The binder, an antibody Fv, covers a largely helical surface of the bacterial transcriptional regulator MntR, where exposed nonpolar side chains lie among polar and charged ones. All structures and outcomes here are model predictions, and none has been checked by experiment.

Target sequence: MRESGEDYLEAILTLEHEHKAVRLTDIALHLGVTKPSVNRAMKVLQADGYIHQESYGTIELTPKGRLKAAQVFRRHTVLTTFLSSILGVDSETAEAEACRMEHVLSSDTMERLSAFVENSKTQP

Starting design: VH: QVQLVESGGGVVQPGRSLRLSCAASGFSPGFLGTHWVRQTTGKGLEWVAIIKFIKGKKYYADSVKGRLTISRDNSKNTLYLQMNSLRVEDTALYYCARDELEQENPYLLKVIWGQGTMVTVSS VL: DIQMTQSPSTLSASVGDRVTITCRASQSISKWLAWYQQKPGKAPNLLIYKASLLISGVPSRFSGSGSGTEFTLTISSLQPDDFATYYCQQRYKGYTFGQGTRVEIK

Modelled complex:
């Protein structure tokens, strides 16, 4: 999956928690992209089995899509926590930098970083 | 495991202000957002507000809009509820409650609660 | 805000009884309904998410059903540990709770 596909899946998961009826316009606003770009991305993700698009309606994650979206969301959360809570980076910068970093780190690096963050938060 | 501890409750007169805190310890990569929920004997549980983890969007119950403000300080791992123009009706036990994706099954939700902090508004 | 109405407000039952609690929403909330159990002096515990999904560690005697505006929580065979107050919560638009149902021993 391309980096943009991961961003779309994470956006759908996040928006689902905020507003259960996730539409193309919600995704476009969330990611700061055009509605035609969202529509093209949804067609690709549906063809790859990550989403279902209801007839003139909402976007839903498939089981495959939900597992992938959760994985991406977890990486984003670890990185945002590291940058903001541990390093003290301001919230807006931490969010932007976490979004860029989450696509380039290996699973092993992310596991080690997650463990580091967890240990830092539980130490006296 | 994430643990939550509320503080800042007390007895205050109507019209005054109070700030509640919810300190989080531990870490979970599935963190979605944190609520304030209050409880009285007469009305049971009442949702007050949520702040989302990603992008920090805030949502409020209609009954508290304009008077109560949710916020957070990520460097202190702390959630706040600023309570202004307090009324007798705001008397309640205030909980913070945290939504997380369950680690093994992202179809499921996990909700973590603190012990609550008591706010009493009376003359 | 979406209003949630539970019935009954109080329910008396014996150990072994089948117990049913209903929750109605003022508008459709699809399946975005949660059920909580709360014992005196304790914080609530989530039992069921998305109307019917049982949370890990919750006994299988608990089940949920419904969609749209009408939902039920069922305890197939009431146990002594089940004496508590039960709340529904919509999670569709906002996070409003029902008023609660207290389950007491007969």
């Amino acid at each position: 999956m391309r980096e943009s596909g991961e961003d779309y899946l994470e956006a759908i998961l996040t928006l689902e928690h905020e507003h259960k009826a996730v539409r193309l316009t919600d995704i476009a606003l969330h990611l700061g992209v055009t509605k035609p770009s969202v529509n093209r991305a949804m067609k690709v993700l549906q063809a790859d089995g990550y989403i279902h698009q209801e007839s003139y309606g909402t976007i839903e994650l498939t089981p495959k899509g939900r597992l992938k979206a959760a994985q991406v969301f977890r990486r984003h959360t670890v990185l945002t926590t590291f940058l903001s809570s541990i390093l003290g980076v301001d919230s807006e910068t931490a969010e932007a930098e976490a979004c860029r970093m989450e696509h380039v780190l290996s699973s092993d690096t992310m596991e080690r970083l997650s463990a580091f963050v967890e240990n830092s938060k539980t130490q006296p | 495991q994430v643990q939550l501890v509320e503080s800042g409750g007390g007895v205050v007169q109507p019209g005054r202000s109070l700030r509640l805190s919810c300190a989080a310890s531990g870490f979970s990569p599935g963190f979605l957002g944190t609520h304030w929920v209050r409880q009285t004997t007469g009305k049971g549980l009442e949702w007050v507000a949520i702040i989302k983890f990603i992008k920090g969007k805030k949502y409020y119950a209609d009954s508290v809009k304009g008077r109560l403000t949710i916020s957070r300080d990520n460097s202190k791992n702390t959630l706040y509820l600023q309570m202004n123009s307090l009324r007798v009706e705001d008397t309640a036990l205030y909980y913070c409650a945290r939504d997380e994706l369950e680690q093994e099954n992202p179809y499921l939700l996990k909700v973590i609660w603190g012990q609550g902090t008591m706010v009493t508004v009376s003359s | 805000d979406i209003q949630m109405t539970q019935s009954p407000s109080t329910l008396s039952a014996s150990v072994g009884d089948r117990v049913t609690i209903t929750c109605r929403a003022s508008q459709s909330i699809s399946k975005w309904l949660a059920w909580y159990q709360q014992k005196p002096g304790k914080a609530p515990n989530l039992l069921i998410y998305k109307a019917s999904l049982l949370i890990s560690g919750v006994p299988s005697r608990f089940s949920g059903s419904g969609s749209g505006t009408e939902f039920t929580l069922t305890i197939s065979s009431l146990q002594p540990d089940d004496f508590a107050t039960y709340y529904c919560q919509q999670r569709y638009k906002g996070y409003t709770f029902g008023q609660g149902t207290r389950v007491e021993i007969k």

Binder residues carry H: for the heavy chain or L: for the light chain, and target residues have no prefix. Numbering is sequential along each chain rather than following an antibody scheme.

At the start, CDR-H1 lies along the helix bearing F73, R74 and T77, while CDR-H2 reaches from that helix to H17 and E18. CDR-H3 covers R66 and A70, and the light chain meets E16 and K20. Each variant is built on the running best and compared with it, beginning with the starting design.

## Variant 1: the heavy-chain loops

What do H:G30D, H:Y59H and H:P106N do together?

Prediction: A large loss. H:D30 forms a salt bridge with R74, but H:H59 gives up tyrosine's faint contact with E18. In CDR-H3, H:P106 rested against R66, L67 and A70, whereas asparagine only grazes P63 and R66. Losing proline's rigid, nonpolar ring may outweigh the new charge pair.

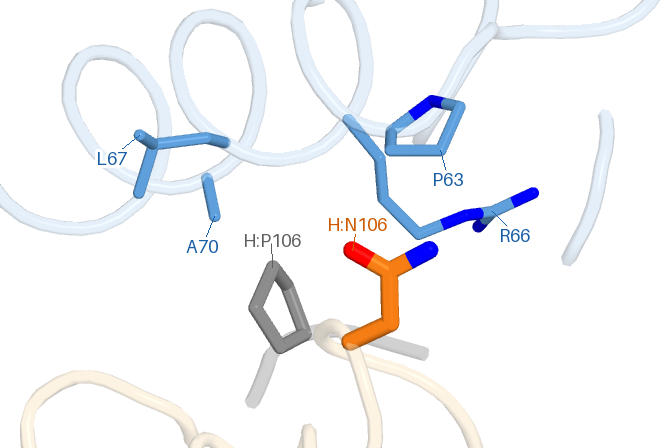
H:P106N near P63, R66, L67 and A70, with the old side chain gray, the new one orange and target residues blue. Throughout, dashed lines are the polar contacts of just the one model drawn; only those that persist from model to model count as bonds in the text.

## Variant 2: neighbours in CDR-H1

How does the design fare with H:F31L and H:L32Y?

Prediction: It ranks far lower, and no reliable pose emerges. H:F31 only brushed F73 and T77, while H:L32 sat against H17 and F73. Tyrosine may fit that space poorly, but there are no dependable new contacts to confirm this.

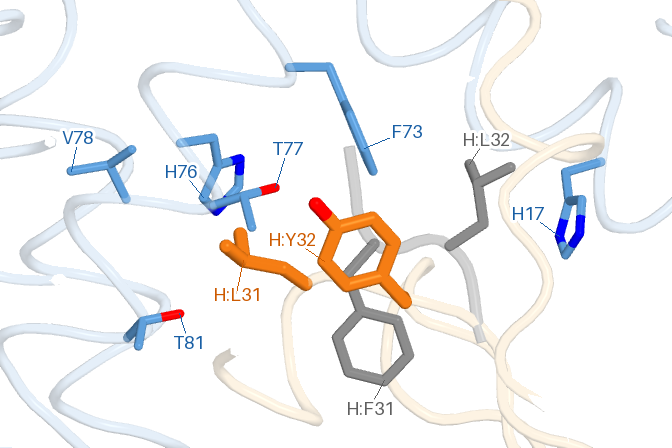
H:F31L and H:L32Y, overlaid on the earlier pose, near H17, F73 and T77.

## Variant 3: CDR-H2 and CDR-H3

What follows from H:I54R with H:D99E?

Prediction: The modelled interface improves. H:I54 lay against F73 and H76; the longer, positive arginine hydrogen-bonds to H76 and forms salt bridges with E10 and E95. H:E99 loses aspartate's hydrogen bond to H17, and H:K52 also lets go of that histidine, but H:L101 and H:P106 take it up. The salt bridges plausibly help, though neither replacement is tested alone. Both are carried into the new running best.

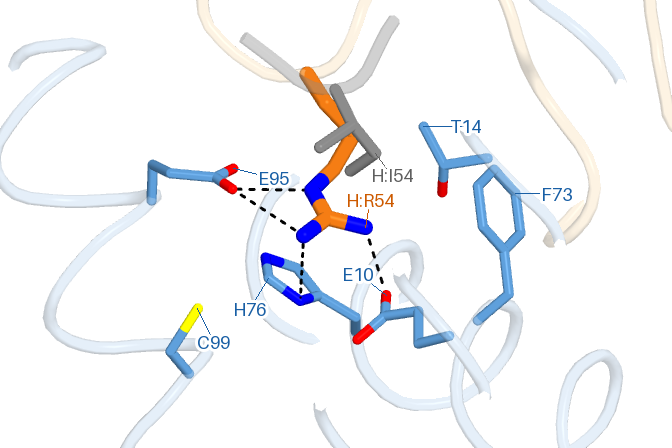
H:I54R near E10, F73, H76 and E95.

## Variant 4: CDR-H1 and CDR-H2

Where do H:P29L, H:G30L and H:R54T leave the design?

Prediction: It is inferior by the score. H:L29 keeps proline's contacts with R74 and T77, and H:L30 fills space beside A70, F73 and R74 that glycine hardly used. H:T54, however, exchanges arginine's salt bridges for contact with T14. The pose moves and H:L101 leaves H17 and F73, so the added bulk may displace other packing.

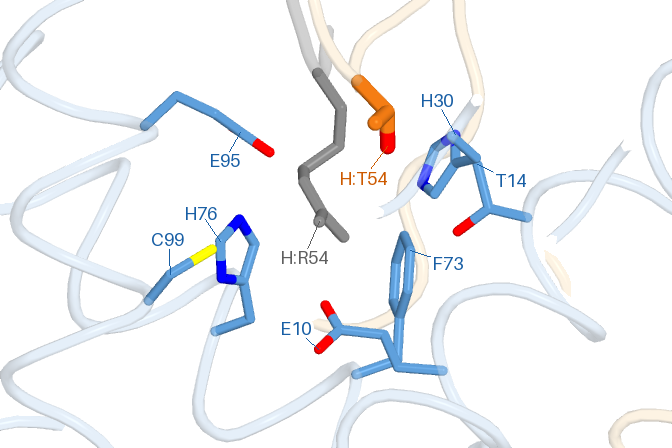
H:R54T near E10, T14, H76 and E95.

## Variant 5: both chains

What is the effect of H:F27L, H:R54N and L:R91F?

Prediction: A gain, with a shift in pose. In CDR-H1, H:L27 keeps phenylalanine's contacts with T81 and V117 and reaches S85, I86 and T122, while H:P29 takes over V78 and E118. H:N54 gives up the salt bridges to lie against T14 and hydrogen-bond to E18. In CDR-L3, L:F91 trades arginine's bonds to H19 for packing and a backbone hydrogen bond with K20.

Leucine suits the partly nonpolar patch it reaches, and an aromatic ring can rest on lysine's hydrocarbon stem, but the credit cannot be divided. This becomes the running best, retaining H:E99.

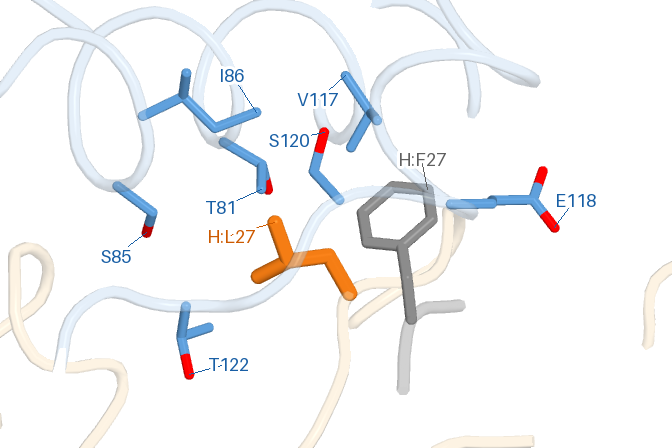
H:F27L near T81, S85, I86, V117 and T122.

## Variant 6: added charges

How do H:N54R, H:Q103E and L:F91R compare?

Prediction: The variant is a poorer predicted binder. H:R54 leaves T14 and E18 for E10, F73, H76 and E95, and L:R91 returns from K20 to H19. H:E103 keeps glutamine's backbone bond to R74. As the pose shifts, H:L27 loses I86 and H:P29 loses E118, suggesting that the arginine contacts come at a cost to CDR-H1.

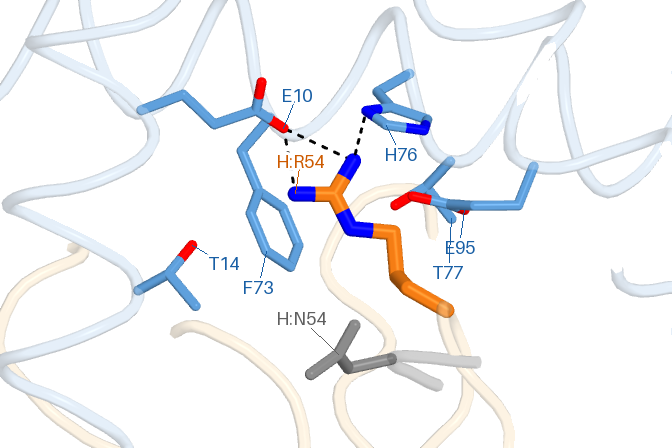
H:N54R near E10, T14, H76 and E95, with the old binder overlaid on the new pose.

## Variant 7: arginines in the heavy chain

What happens with H:N54R and H:Y107R?

Prediction: The modelled interface deteriorates sharply. H:R54 swaps T14 and E18 for salt bridges with E10 and E95, and CDR-H1 again loses I86 and E118. H:R107 lies against R66 as tyrosine did, but brings a positive charge to a positive neighbour, which may add to the cost.

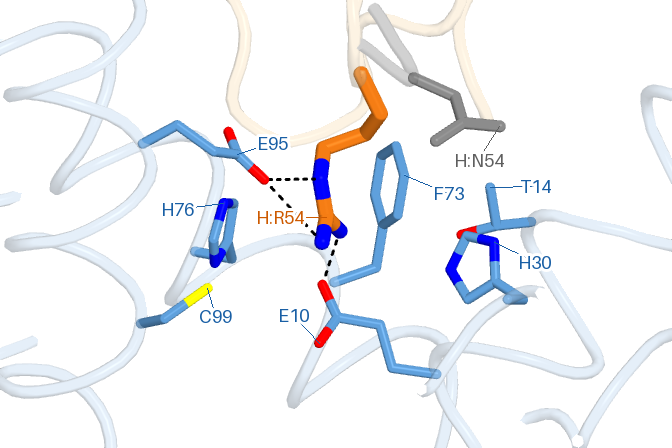
H:N54R near E10, T14, H76 and E95.

## Variant 8: CDR-H1 and CDR-L3

What comes of H:L27F, H:F31G and L:F91R?

Prediction: The design ranks much lower. H:F27 returns to V78 and E118, leaving S85, I86 and T122, and L:R91 finds no lasting partner in place of K20. H:F31 had little target contact for glycine to lose, but its ring may support the loop's shape.

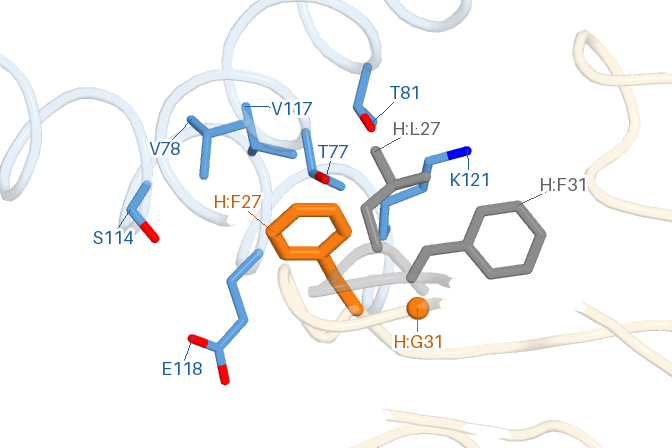
H:L27F and H:F31G near T77, V78, T81, V117 and E118.

## Variant 9: CDR-H2 and CDR-L3

How does the binder respond to H:F53S, H:K57R and L:Y92D?

Prediction: With a loss. H:F53 spanned F73, H76, T77 and T80, while the small serine scarcely reaches F73. L:D92 largely gives up tyrosine's contact with K20, despite its opposite charge. H:R57 preserves lysine's salt bridge to E18, so the missing rings are the likelier cause.

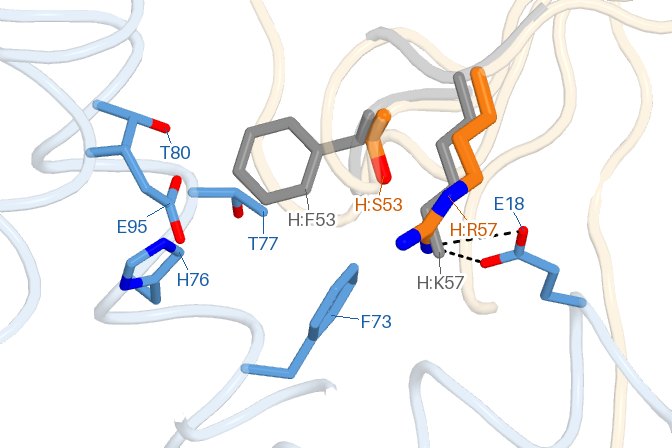
H:F53S and H:K57R near E18, F73, H76, T77 and T80.

## Variant 10: polar side chains

What do H:L32K and L:F91N bring?

Prediction: The variant is far inferior by the score, and its placement on the target is uncertain. Charged lysine replaces the leucine against H17 and F73, and asparagine replaces the ring against K20. Together with variant 2, this hints that H:32 needs a compact nonpolar residue, although both cases include another replacement.

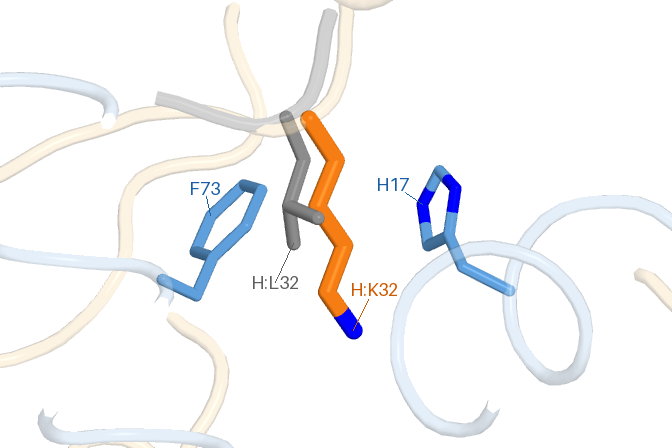
H:L32K, overlaid on the earlier pose, near H17 and F73.

## Variant 11: ring size and charge

What results from H:F53L, H:K57E and L:F91W?

Prediction: A much poorer predicted binder. H:L53 holds none of phenylalanine's contacts steadily, so nonpolar character alone seems insufficient. H:E57 turns the salt bridge with E18 into a meeting of negative charges, and H:Y59 loses its hydrogen bond to E18. L:W91 keeps the backbone bond to K20 but not the packing.

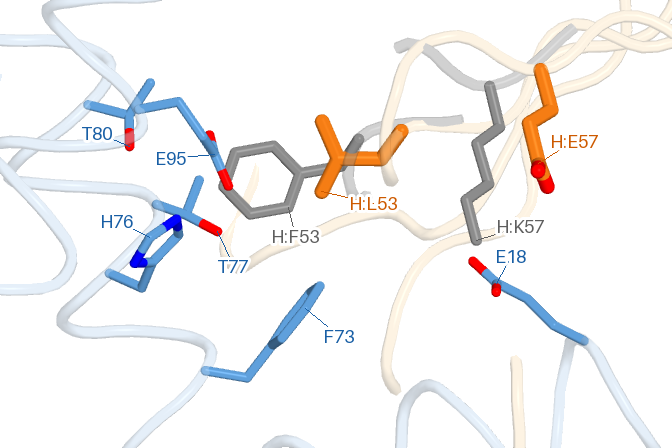
H:F53L and H:K57E near E18, F73, H76, T77 and T80.

## Variant 12: CDR-H3 and CDR-L2

Do H:L101Y and L:K50L change the ranking?

Prediction: The design ranks far lower. H:Y101 extends leucine's contact with A70 to L13, F73 and R74. L:L50 removes a positive charge near R66, but also the salt bridge to E16. Elsewhere, framework residue H:N74 loses its bonds to S85 and S91, and H:F53 leaves T80. The larger ring may be unsettling distant contacts.

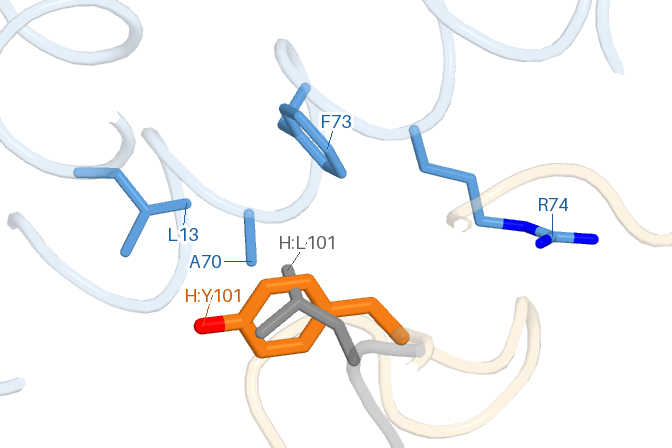
H:L101Y near L13, A70, F73 and R74.

## Variant 13: the CDR3 loops

What about H:Y107T, L:F91M and L:Y95R?

Prediction: The modelled interface deteriorates greatly. The short H:T107 retains little of tyrosine's contact with R66, and L:M91 moves from K20 to H19. L:R95 skims H19 where tyrosine skimmed H17. CDR-H2 also loses contacts with H17 and E18, so the cost appears to be spread across both chains.

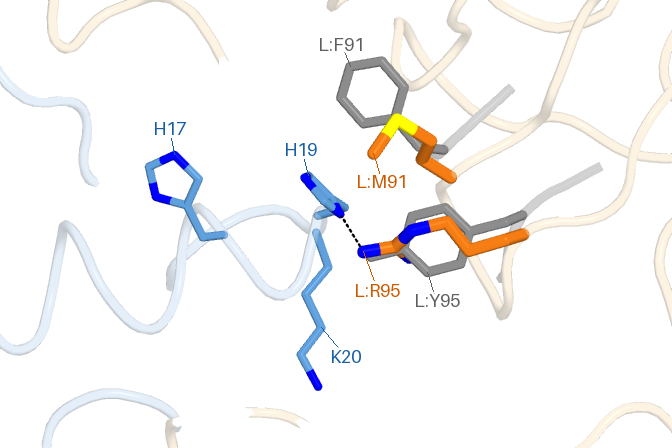
L:F91M and L:Y95R near H17, H19 and K20.

## Variant 14: hydroxyl groups

How do H:N54T, H:Y59F and L:F91Y fare?

Prediction: The result is a loss. H:T54 still touches T14 and H:F59 lies against E18, but neither keeps its predecessor's hydrogen bond to E18. L:Y91 preserves the K20 contacts, although L:W32 and L:K50 lose E16. Poorer polar pairing around these glutamates is a plausible explanation.

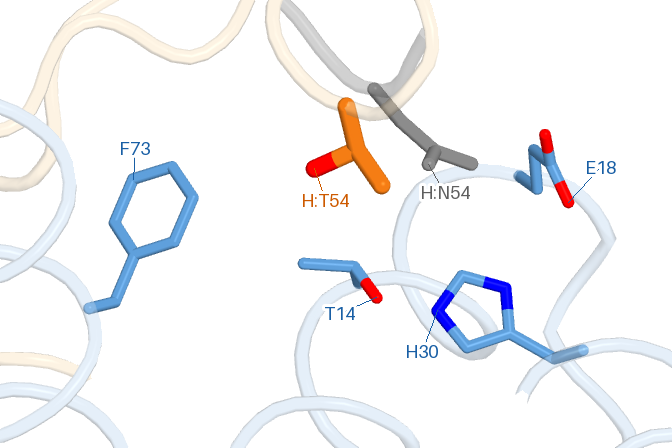
H:N54T near T14, E18, H30 and F73.

## Variant 15: within CDR-H2

What is the outcome of H:N54H with H:Y59N?

Prediction: The variant ranks lower. H:H54 stays against T14 but hydrogen-bonds to H30 instead of E18. H:N59, shorter than tyrosine, has no stable contact. As in variant 14, the loss coincides with both positions giving up their bonds to E18.

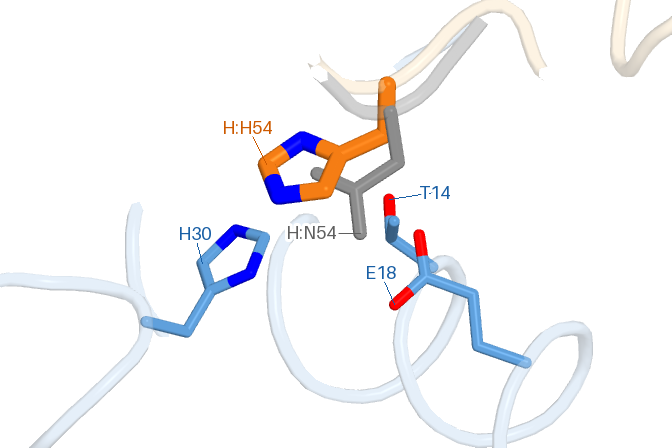
H:N54H near T14, E18 and H30.

## What the target wants

The overall best is variant 5, which ranks far above the start and has a confidently modelled interface. It carries H:F27L, H:I54N, H:D99E and L:R91F.

Final design: VH: QVQLVESGGGVVQPGRSLRLSCAASGLSPGFLGTHWVRQTTGKGLEWVAIIKFNKGKKYYADSVKGRLTISRDNSKNTLYLQMNSLRVEDTALYYCAREELEQENPYLLKVIWGQGTMVTVSS VL: DIQMTQSPSTLSASVGDRVTITCRASQSISKWLAWYQQKPGKAPNLLIYKASLLISGVPSRFSGSGSGTEFTLTISSLQPDDFATYYCQQFYKGYTFGQGTRVEIK

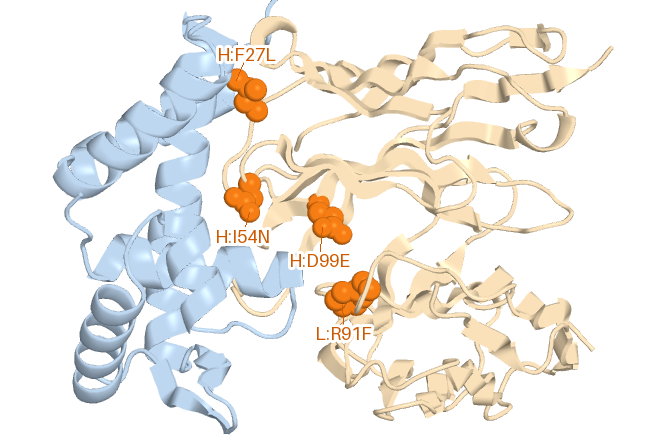
The whole final complex, with the target pale blue, the binder pale orange and side chains that differ from the start as orange spheres.

Because replacements always came in groups, preferences at single positions are inferences. Along the target's helices, the predictions favor well-fitted nonpolar side chains: leucine at H:27 against I86 and V117, leucine at H:32 against H17 and F73, and phenylalanine at H:53 across F73, H76, T77 and T80. Leucine at H:101, proline at H:106 and tyrosine at H:107 cover A70, L67 and R66.

Around E18, they favor a positive charge at H:57 and hydrogen-bond donors at H:54 and H:59, with H:K52 and H:E99 bonding to neighbouring H17. In the light chain, they favor aromatic rings at L:91 and L:92 against K20, and lysine at L:50 beside E16.

The predictions argue against a negative charge facing E18, arginine at H:107 facing R66, bulky or charged residues at H:32, and smaller residues in place of H:F31 or H:F53. A new salt bridge or a larger side chain tends not to pay when established contacts are lost elsewhere.